# Substitutions in a nanobody against a Roadblock/LAMTOR2 domain protein

The target is a Roadblock/LAMTOR2 domain-containing protein from Candidatus Nitrosotenuis uzonensis.

Target sequence: MTSMSITSSEVESQMAQIGIMTLTIINKRGRVIDSFGEGKMSISKEKKEMLFIQTALQCSMQDEQDDDFGKMQFLLTKRDKSKFVCKQISKDRIVVAIATNLSDDIAVIQYVENLKKIYDQAYSGVNT

Starting nanobody: QVQLVESGGGLVQAGDSLRLSCAASGRLFSDLSVGWFRQAPGKERERVASISPSGGITDYADSVKGRFTISRDNAKRTLYLQMNTLKPEDTAVYYCAAWFLRRILYWGQGTQVTVSS

This is the structural model for those sequences.
């Protein structure tokens, strides 16, 4: 049975409605697993790669605080041009959403939380 | 977990209308994109229409645009396809599907639609 997939444009339409410019799924080493909205960021490939390595490291460093403060839910970085929402969504997957400053912070966070809610069921391999 | 069951198929004449329903079980329905696919004999399964989790974004294959309307009711966990001005080339088995990002997670069993001239 041949598997079917959904085009990037479907996902990118949902992202645009919320103000998310790019959505990237990385592993804990910062390697890109899947991405949406690639053409919306005007930074070099080298800078993108460094960004995702740094993001994975930030998440790993936050794990050091778990014993004292509980597990981190998400990391929000607000800049004058954009905001980043990052969350570990499975054992070895981190989502990085980059959104415009005009987007609603809560809406971006809720989108990322919904990814966490579903991702393991969708990509676990247990549901074949 | 989501299970999908289609209903509303049948035999109709060209120019008739038909409404398909897809009943879903499971709490995740409102969190998933859903849509209708169809497969005619000897052809590949093709997307007919899709609708976002909130219902705010719809998309249609060119062959059905203007004739078919997709909608969803998240409270009833039901997906609909209103098919107007049916043509013989719309004859196919119609499937409800639910997906997340690039991956289709659940398929229904299908309902036959036959349009005679």
């Amino acid at each position: 049975m041949t598997s079917m997939s959904i085009t990037s444009s479907e996902v990118e339409s949902q992202m645009a409605q919320i103000g998310i410019m790019t959505l990237t799924i990385i592993n804990k080493r910062g390697r890109v697993i899947d991405s949406f909205g690639e053409g919306k960021m005007s930074i070099s490939k080298e800078k993108k790669e460094m960004l995702f390595i740094q993001t994975a490291l930030q998440c790993s460093m936050q794990d050091e605080q778990d014993d004292d403060f509980g597990k981190m839910q998400f990391l929000l970085t607000k800049r004058d041009k954009s905001k980043f929402v990052c969350k570990q969504i499975s054992k070895d997957r981190i989502v990085v959403a980059i959104a415009t400053n005009l987007s609603d912070d809560i809406a971006v966070i809720q989108y990322v939380e919904n990814l966490k809610k579903i991702y393991d069921q969708a990509y676990s391999g247990v549901n074949t | 977990q989501v299970q999908l069951v289609e209903s509303g198929g049948g035999l109709v004449q060209a120019g008739d209308s038909l409404r398909l329903s897809c009943a879903a079980s499971g709490r995740l329905f409102s969190d998933l994109s859903v849509g209708w696919f169809r497969q005619a004999p000897g052809k590949e399964r093709e997307r007919v229409a899709s609708i976002s989790p909130s219902g705010g974004i719809t998309d249609y294959a060119d062959s059905v645009k203007g004739r078919f309307t997709i909608s969803r009711d998240n409270a009833k966990r039901t997906l609909y396809l209103q098919m107007n001005t049916l043509k013989p080339e719309d004859t196919a088995v119609y499937y409800c599907a639910a997906w997340f990002l690039r991956r289709i997670l659940y398929w229904g069993q299908g309902t036959q639609v036959t349009v005679s001239s």

The site spans the target's N-terminal loop (Met4, Ile6), the following helix (Glu10, Gln14), a strand (Asp34 to Phe36) and a helix near the C-terminus (Asn114 to Tyr123). Numbering is sequential along each chain and follows no antibody scheme.

All structures and binding outcomes here are computer predictions, not measurements. Each trial makes one substitution in the binder and compares it with the parent sequence, the best design up to that point.

## Trial 1: Asp31→Leu

Q: In CDR1, Asp31 lies against the target's Ile118 and forms a salt bridge with Lys117. Would the leucine variant be predicted to bind less well than the parent sequence?

A: No, better, and Leu31 is carried forward. It packs on target Asn114 and Ile118, while binder Arg47 gains a salt bridge to target Glu10. Nonpolar contact on this helix may be worth more than the lost charge pair.

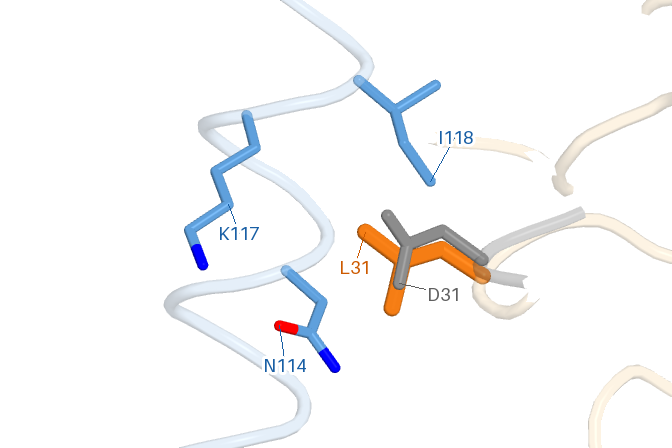
Asp31→Leu beside Asn114, Lys117 and Ile118, with the old side chain gray, the new one orange and target residues blue. Each close-up shows one of several predicted models, with close polar atoms joined by dashes; some don't hold up in repeat predictions, and the text doesn't count them.

## Trial 2: Ile104→Leu

Q: Ile104, in CDR3, rests on the target's Ile6. If the budget covers only variants predicted to improve binding, does leucine qualify?

A: It doesn't; predicted binding goes down. Leu104 touches target Met4 and Ile6, while binder Arg45 moves from Met4 to Met1. Isoleucine's branching may fit this loop better.

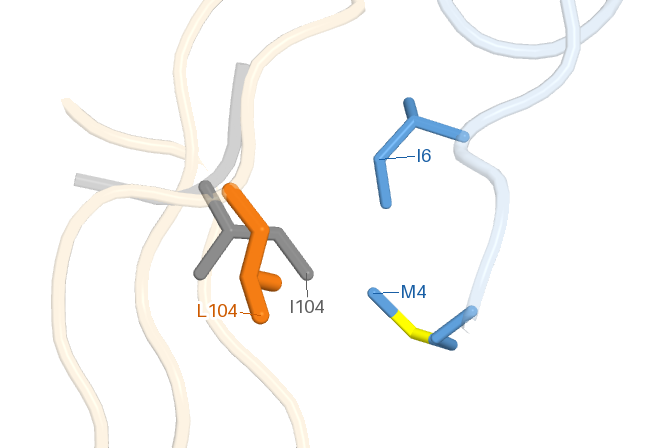
Ile104→Leu with target Met4 and Ile6.

## Trial 3: Ser54→Thr

Q: Ser54, in CDR2, only grazes the target's Gln17. Is predicted binding up, down or flat with threonine?

A: Flat, so serine stays. Thr54 makes no lasting target contact, suggesting that this position contributes little.

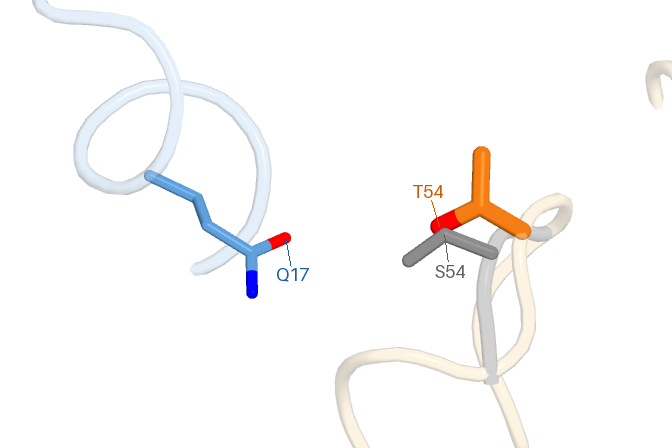
Ser54→Thr with target Gln17.

## Trial 4: Leu28→Trp

Q: Leu28, in CDR1, packs against the target's Gln121. What would you anticipate from tryptophan?

A: A large predicted decline. No reliable binding arrangement emerges, so the cause is uncertain, but the indole ring may be too bulky here.

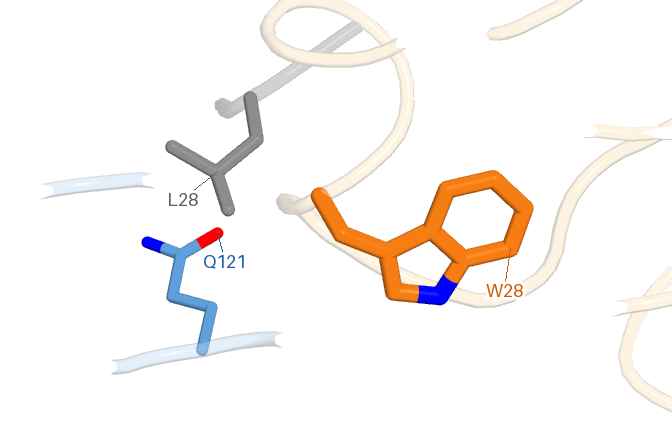
Leu28→Trp with target Gln121.

## Trial 5: Phe100→Tyr

Q: Phe100, in CDR3, sits on the target's Leu115 and Ile118. Would tyrosine be expected to bind less well?

A: No, about as well, and the parent sequence stands. Tyr100 keeps both contacts, so the added hydroxyl seems tolerated without being useful.

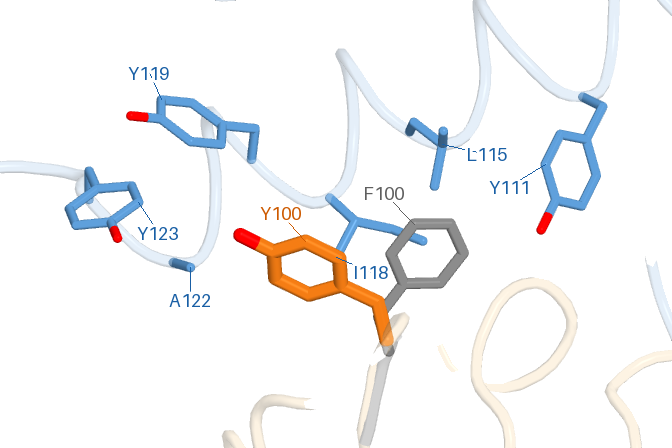
Phe100→Tyr among target residues including Leu115, Ile118 and Tyr123.

## Trial 6: Phe100→His

Q: Histidine puts a smaller, more polar ring where Phe100 meets target Leu115 and Ile118. Does it qualify as a predicted improvement?

A: It qualifies; modelled binding goes up, and His100 joins the parent sequence. Its own partners are unchanged and do not explain the gain. Indirect effects may contribute: binder Trp99 now touches target Glu10, and binder Asp59 no longer sits close to that like charge.

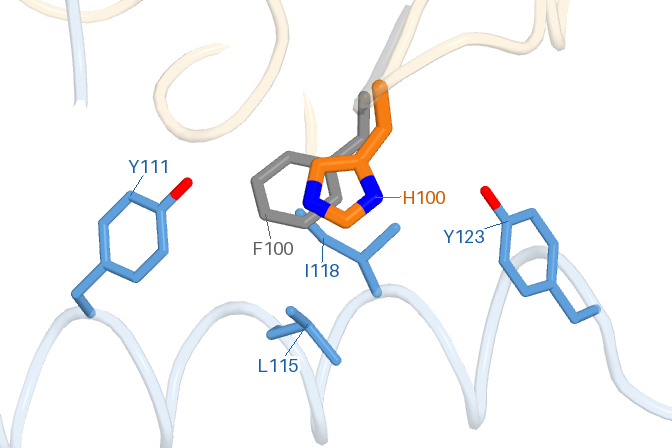
Phe100→His with target Tyr111, Leu115, Ile118 and Tyr123.

## Trial 7: Ser33→Ala

Q: Ser33, in CDR1, hydrogen-bonds to the target's Gln14. Up, down or flat with alanine?

A: Far down in the prediction, with no dependable placement on the target. Alanine lacks the hydroxyl, which suggests that the hydrogen bond matters.

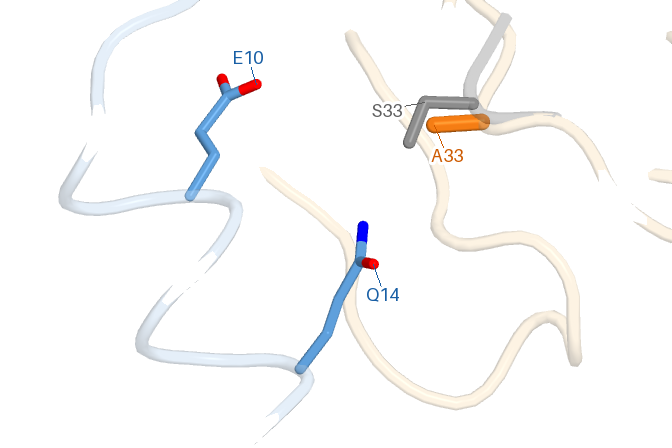
Ser33→Ala with target Glu10 and Gln14.

## Trial 8: Leu28→Gln

Q: Leu28 now contacts both Ile118 and Gln121 of the target. What outcome would you expect from glutamine?

A: A steep predicted decline, and the complex cannot be modelled with confidence. A polar amide probably covers Ile118 poorly. Together with the tryptophan result, this points to a preference for a medium-sized nonpolar side chain.

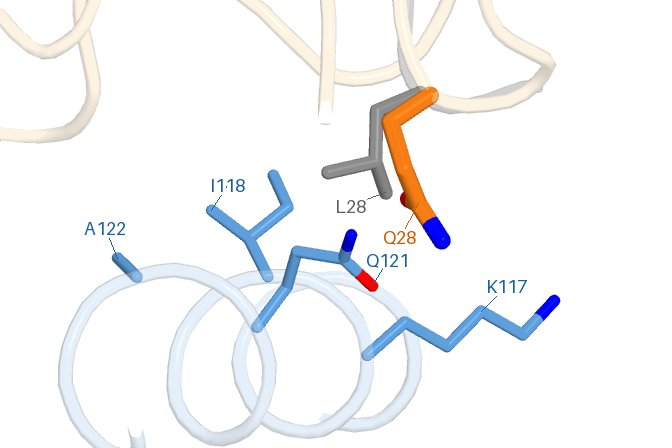
Leu28→Gln with target Lys117, Ile118, Gln121 and Ala122.

## Trial 9: Arg102→Leu

Q: Arg102, in CDR3, forms a salt bridge with the target's Asp34, hydrogen-bonds to Ser8 and the Ser35 backbone, and lies on Phe36. Would leucine be predicted to bind less well?

A: Yes, much less well. Leu102 packs on target Ile6, Val11 and Phe36, but this apparently cannot replace arginine's polar network. Binder Arg45 also loses a backbone hydrogen bond to target Ser3, and binder Leu105 leaves target Ala122.

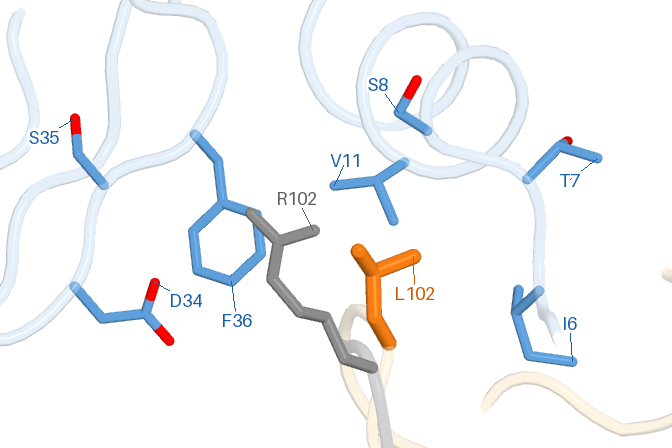
Arg102→Leu among target residues including Ser8, Asp34, Ser35 and Phe36.

## Trial 10: Leu31→Asp

Q: Leu31 now covers the target's Asn114, Lys117 and Ile118. Does restoring aspartate, with His100 present, earn a place in the budget?

A: It doesn't; predicted binding falls sharply. The salt bridge to target Lys117 returns and Ile118 contact remains, but the binder shifts. Its Leu32 leaves Ile118, and its Ser33 and Arg45 lose hydrogen bonds to target Gln14 and Ser3. Leucine may help seat the whole CDR1 loop.

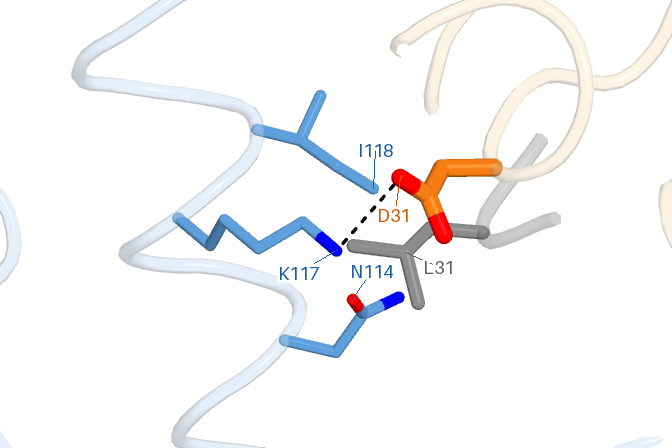
Leu31→Asp with target Asn114, Lys117 and Ile118.

## Trial 11: Ser50→Tyr

Q: Ser50, in CDR2, hardly reaches the target's Glu10. Up, down or flat with tyrosine?

A: Predicted binding is flat, and serine is kept. Tyr50 packs on target Glu10 and hydrogen-bonds to Gln14, but binder Trp99 loses its Glu10 contact. The gains and the loss may cancel.

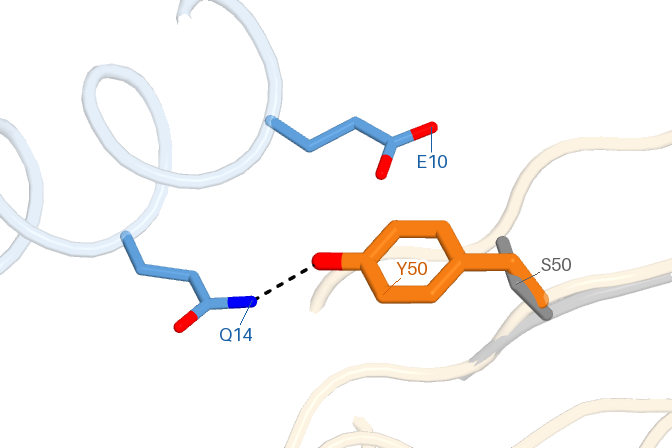
Ser50→Tyr with target Glu10 and Gln14.

## Trial 12: Trp99→Val

Q: Trp99, in CDR3, spans the target's Ile6 and Glu10. What would you anticipate from valine?

A: A large decline in modelled binding. Val99 reaches only Ile6, binder Ile104 loses its own Ile6 contact, and binder Asp59 again approaches Glu10. Binder His100 gains contact with target Tyr119, apparently without compensating. The large ring probably supports the packing around it.

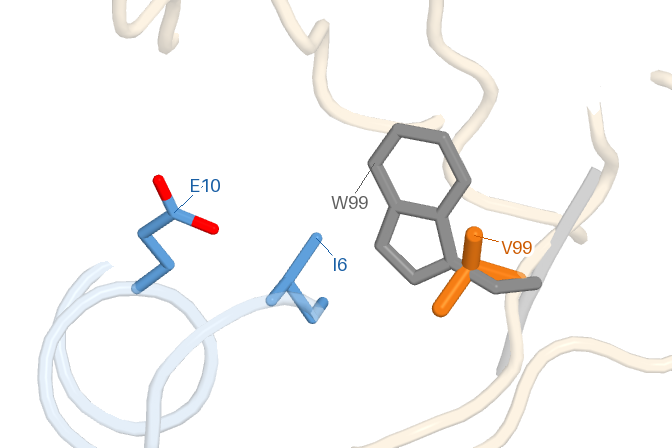
Trp99→Val with target Ile6 and Glu10.

## Trial 13: Leu105→Glu

Q: Leu105, in CDR3, rests on the target's Ala122. Would glutamate be expected to bind less well?

A: Yes, far less well, with no credible bound arrangement. Placing a carboxylate against alanine's methyl group likely costs it water without offering a polar partner.

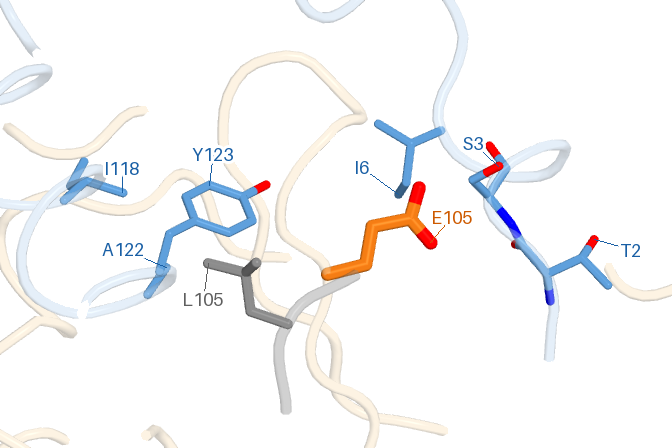
Leu105→Glu among target residues including Ile118, Ala122 and Tyr123.

## Trial 14: Leu101→Ile

Q: Leu101, in CDR3, packs against the target's Phe36. Does its isomer isoleucine qualify as an improvement?

A: It doesn't; predicted binding drops steeply and the binder's placement becomes uncertain. Size and polarity are essentially unchanged, so branching nearer the backbone may spoil the fit or the loop's shape.

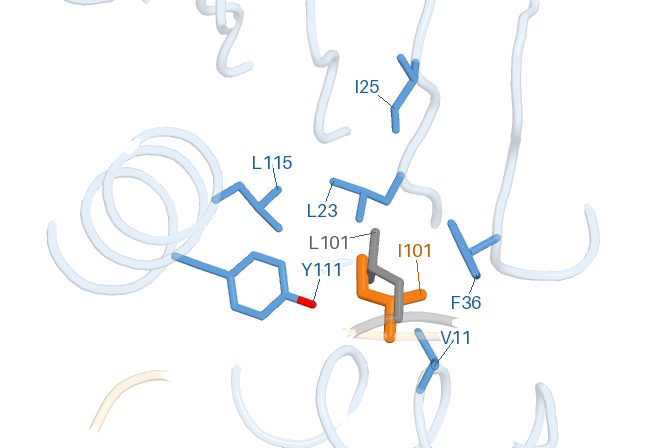
Leu101→Ile among target residues including Val11, Phe36 and Leu115.

## Trial 15: Leu105→Asp

Q: Aspartate offers a shorter acidic side chain where Leu105 meets target Ala122. Up, down or flat?

A: Far down, by prediction, again without a trustworthy complex. Both acids fare badly, suggesting that the trouble is negative charge or lost nonpolar packing, whatever the length.

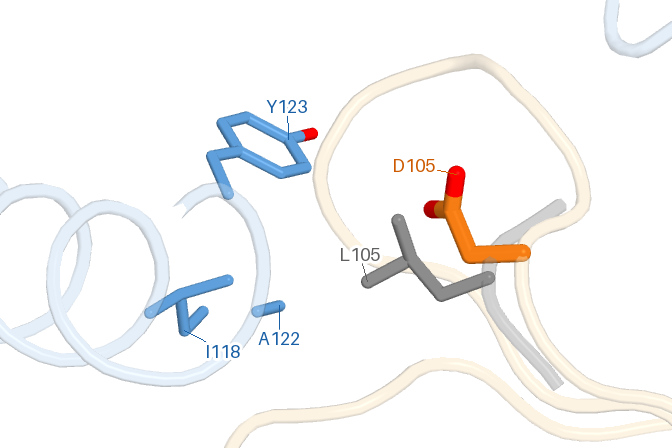
Leu105→Asp, laid onto the parent's pose, with target Ile118, Ala122 and Tyr123.

## Trial 16: Leu31→Gln

Q: What would you expect if neutral, polar glutamine replaced Leu31 against target Asn114, Lys117 and Ile118?

A: A large predicted decline, with no well-defined binding position. Since glutamine and aspartate both trail leucine, nonpolar surface seems to count here, beyond simply having no charge.

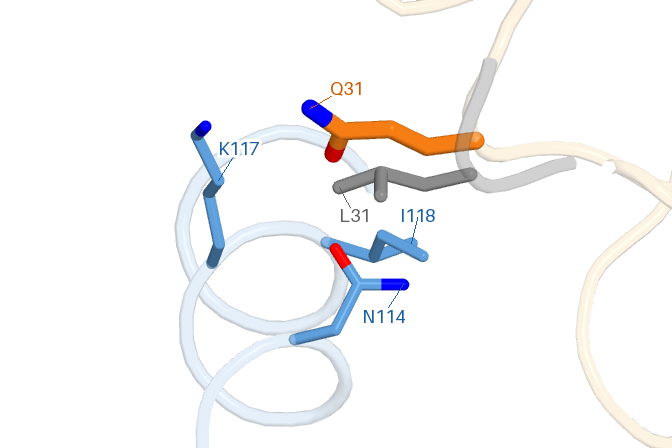
Leu31→Gln with target Asn114, Lys117 and Ile118.

## Trial 17: Ser33→Asn

Q: Asparagine swaps an amide for the Ser33 hydroxyl that bonds to target Gln14. Would it be predicted to bind less well?

A: No, better, and Asn33 is carried forward. The Gln14 hydrogen bond survives, unlike with alanine, and the amide may offer better geometry. Other changes are mixed and do not clearly explain the gain. Binder Arg102 adds contact with target Thr7, but binder Asp59 nears Glu10, and binder Arg45, Ser52 and Ile57 lose contacts with target Ser3, Gln14 and Ser13, respectively.

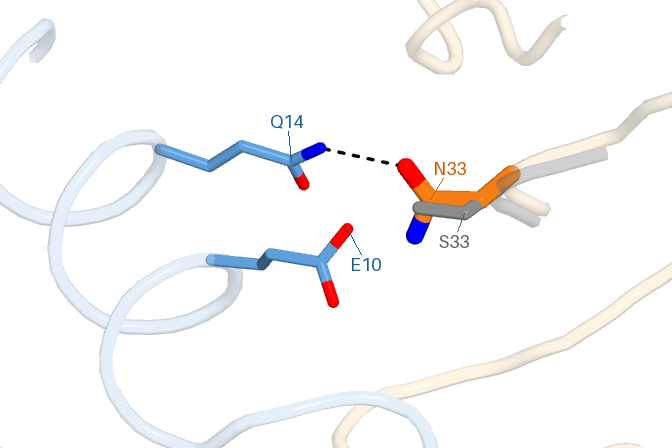
Ser33→Asn with target Glu10 and Gln14.

## Trial 18: Ile104→Thr

Q: Ile104 still packs on the target's Ile6. Does threonine, similarly branched but smaller and polar, make the budget?

A: It doesn't; predicted binding goes far down. Thr104 only brushes target Met4 and Ile6, while binder Arg102 trades its Thr7 contact for a hydrogen bond to the target's Ser35 backbone. Given the leucine result, both nonpolar bulk and shape appear to matter.

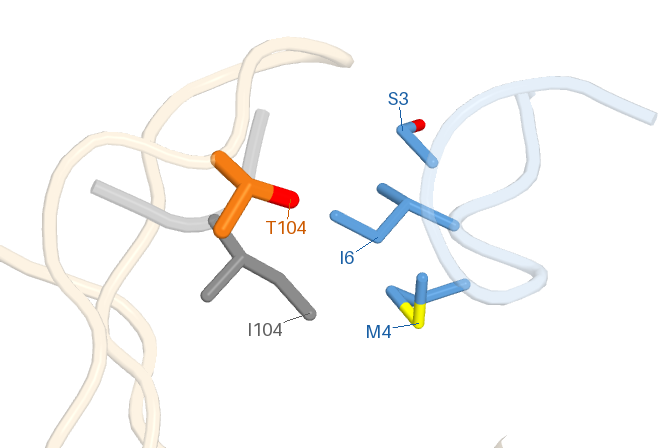
Ile104→Thr with target Ser3, Met4 and Ile6.

## The final design

The best design carries Asp31→Leu/Ser33→Asn/Phe100→His. It is predicted to bind far better than the starting nanobody, although its modelled interface is only moderately confident.

Final sequence: QVQLVESGGGLVQAGDSLRLSCAASGRLFSLLNVGWFRQAPGKERERVASISPSGGITDYADSVKGRFTISRDNAKRTLYLQMNTLKPEDTAVYYCAAWHLRRILYWGQGTQVTVSS

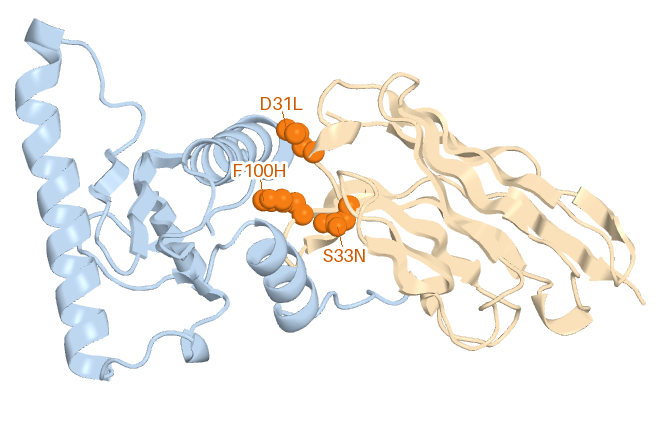
The final complex, with the target pale blue, the binder pale orange and side chains that differ from the start as orange spheres.

## What this target wants from a binder

Along the target's helix from Asn114 to Tyr123, the predictions favor leucine at binder positions 28, 31 and 105. They also favor a ring at 100 against Leu115 and Ile118, with histidine the best of those tried. The target's Ile6 is best served by binder Trp99 and Ile104, and its Phe36 by binder Leu101.

The favored polar contacts are specific: arginine at 102 for the target's Asp34 and Ser8, and a hydrogen-bonding side chain at 33, preferably asparagine, for its Gln14. The substitutions tried at binder positions 50 and 54 make little predicted difference.

The predictions argue against polar or acidic replacements for the three helix-facing leucines, tryptophan at 28, valine at 99, threonine at 104, and loss of the polar groups at 33 or 102. Even exchanging leucine and isoleucine at 101 or 104 lowers predicted binding, so shape needs as much attention as chemistry.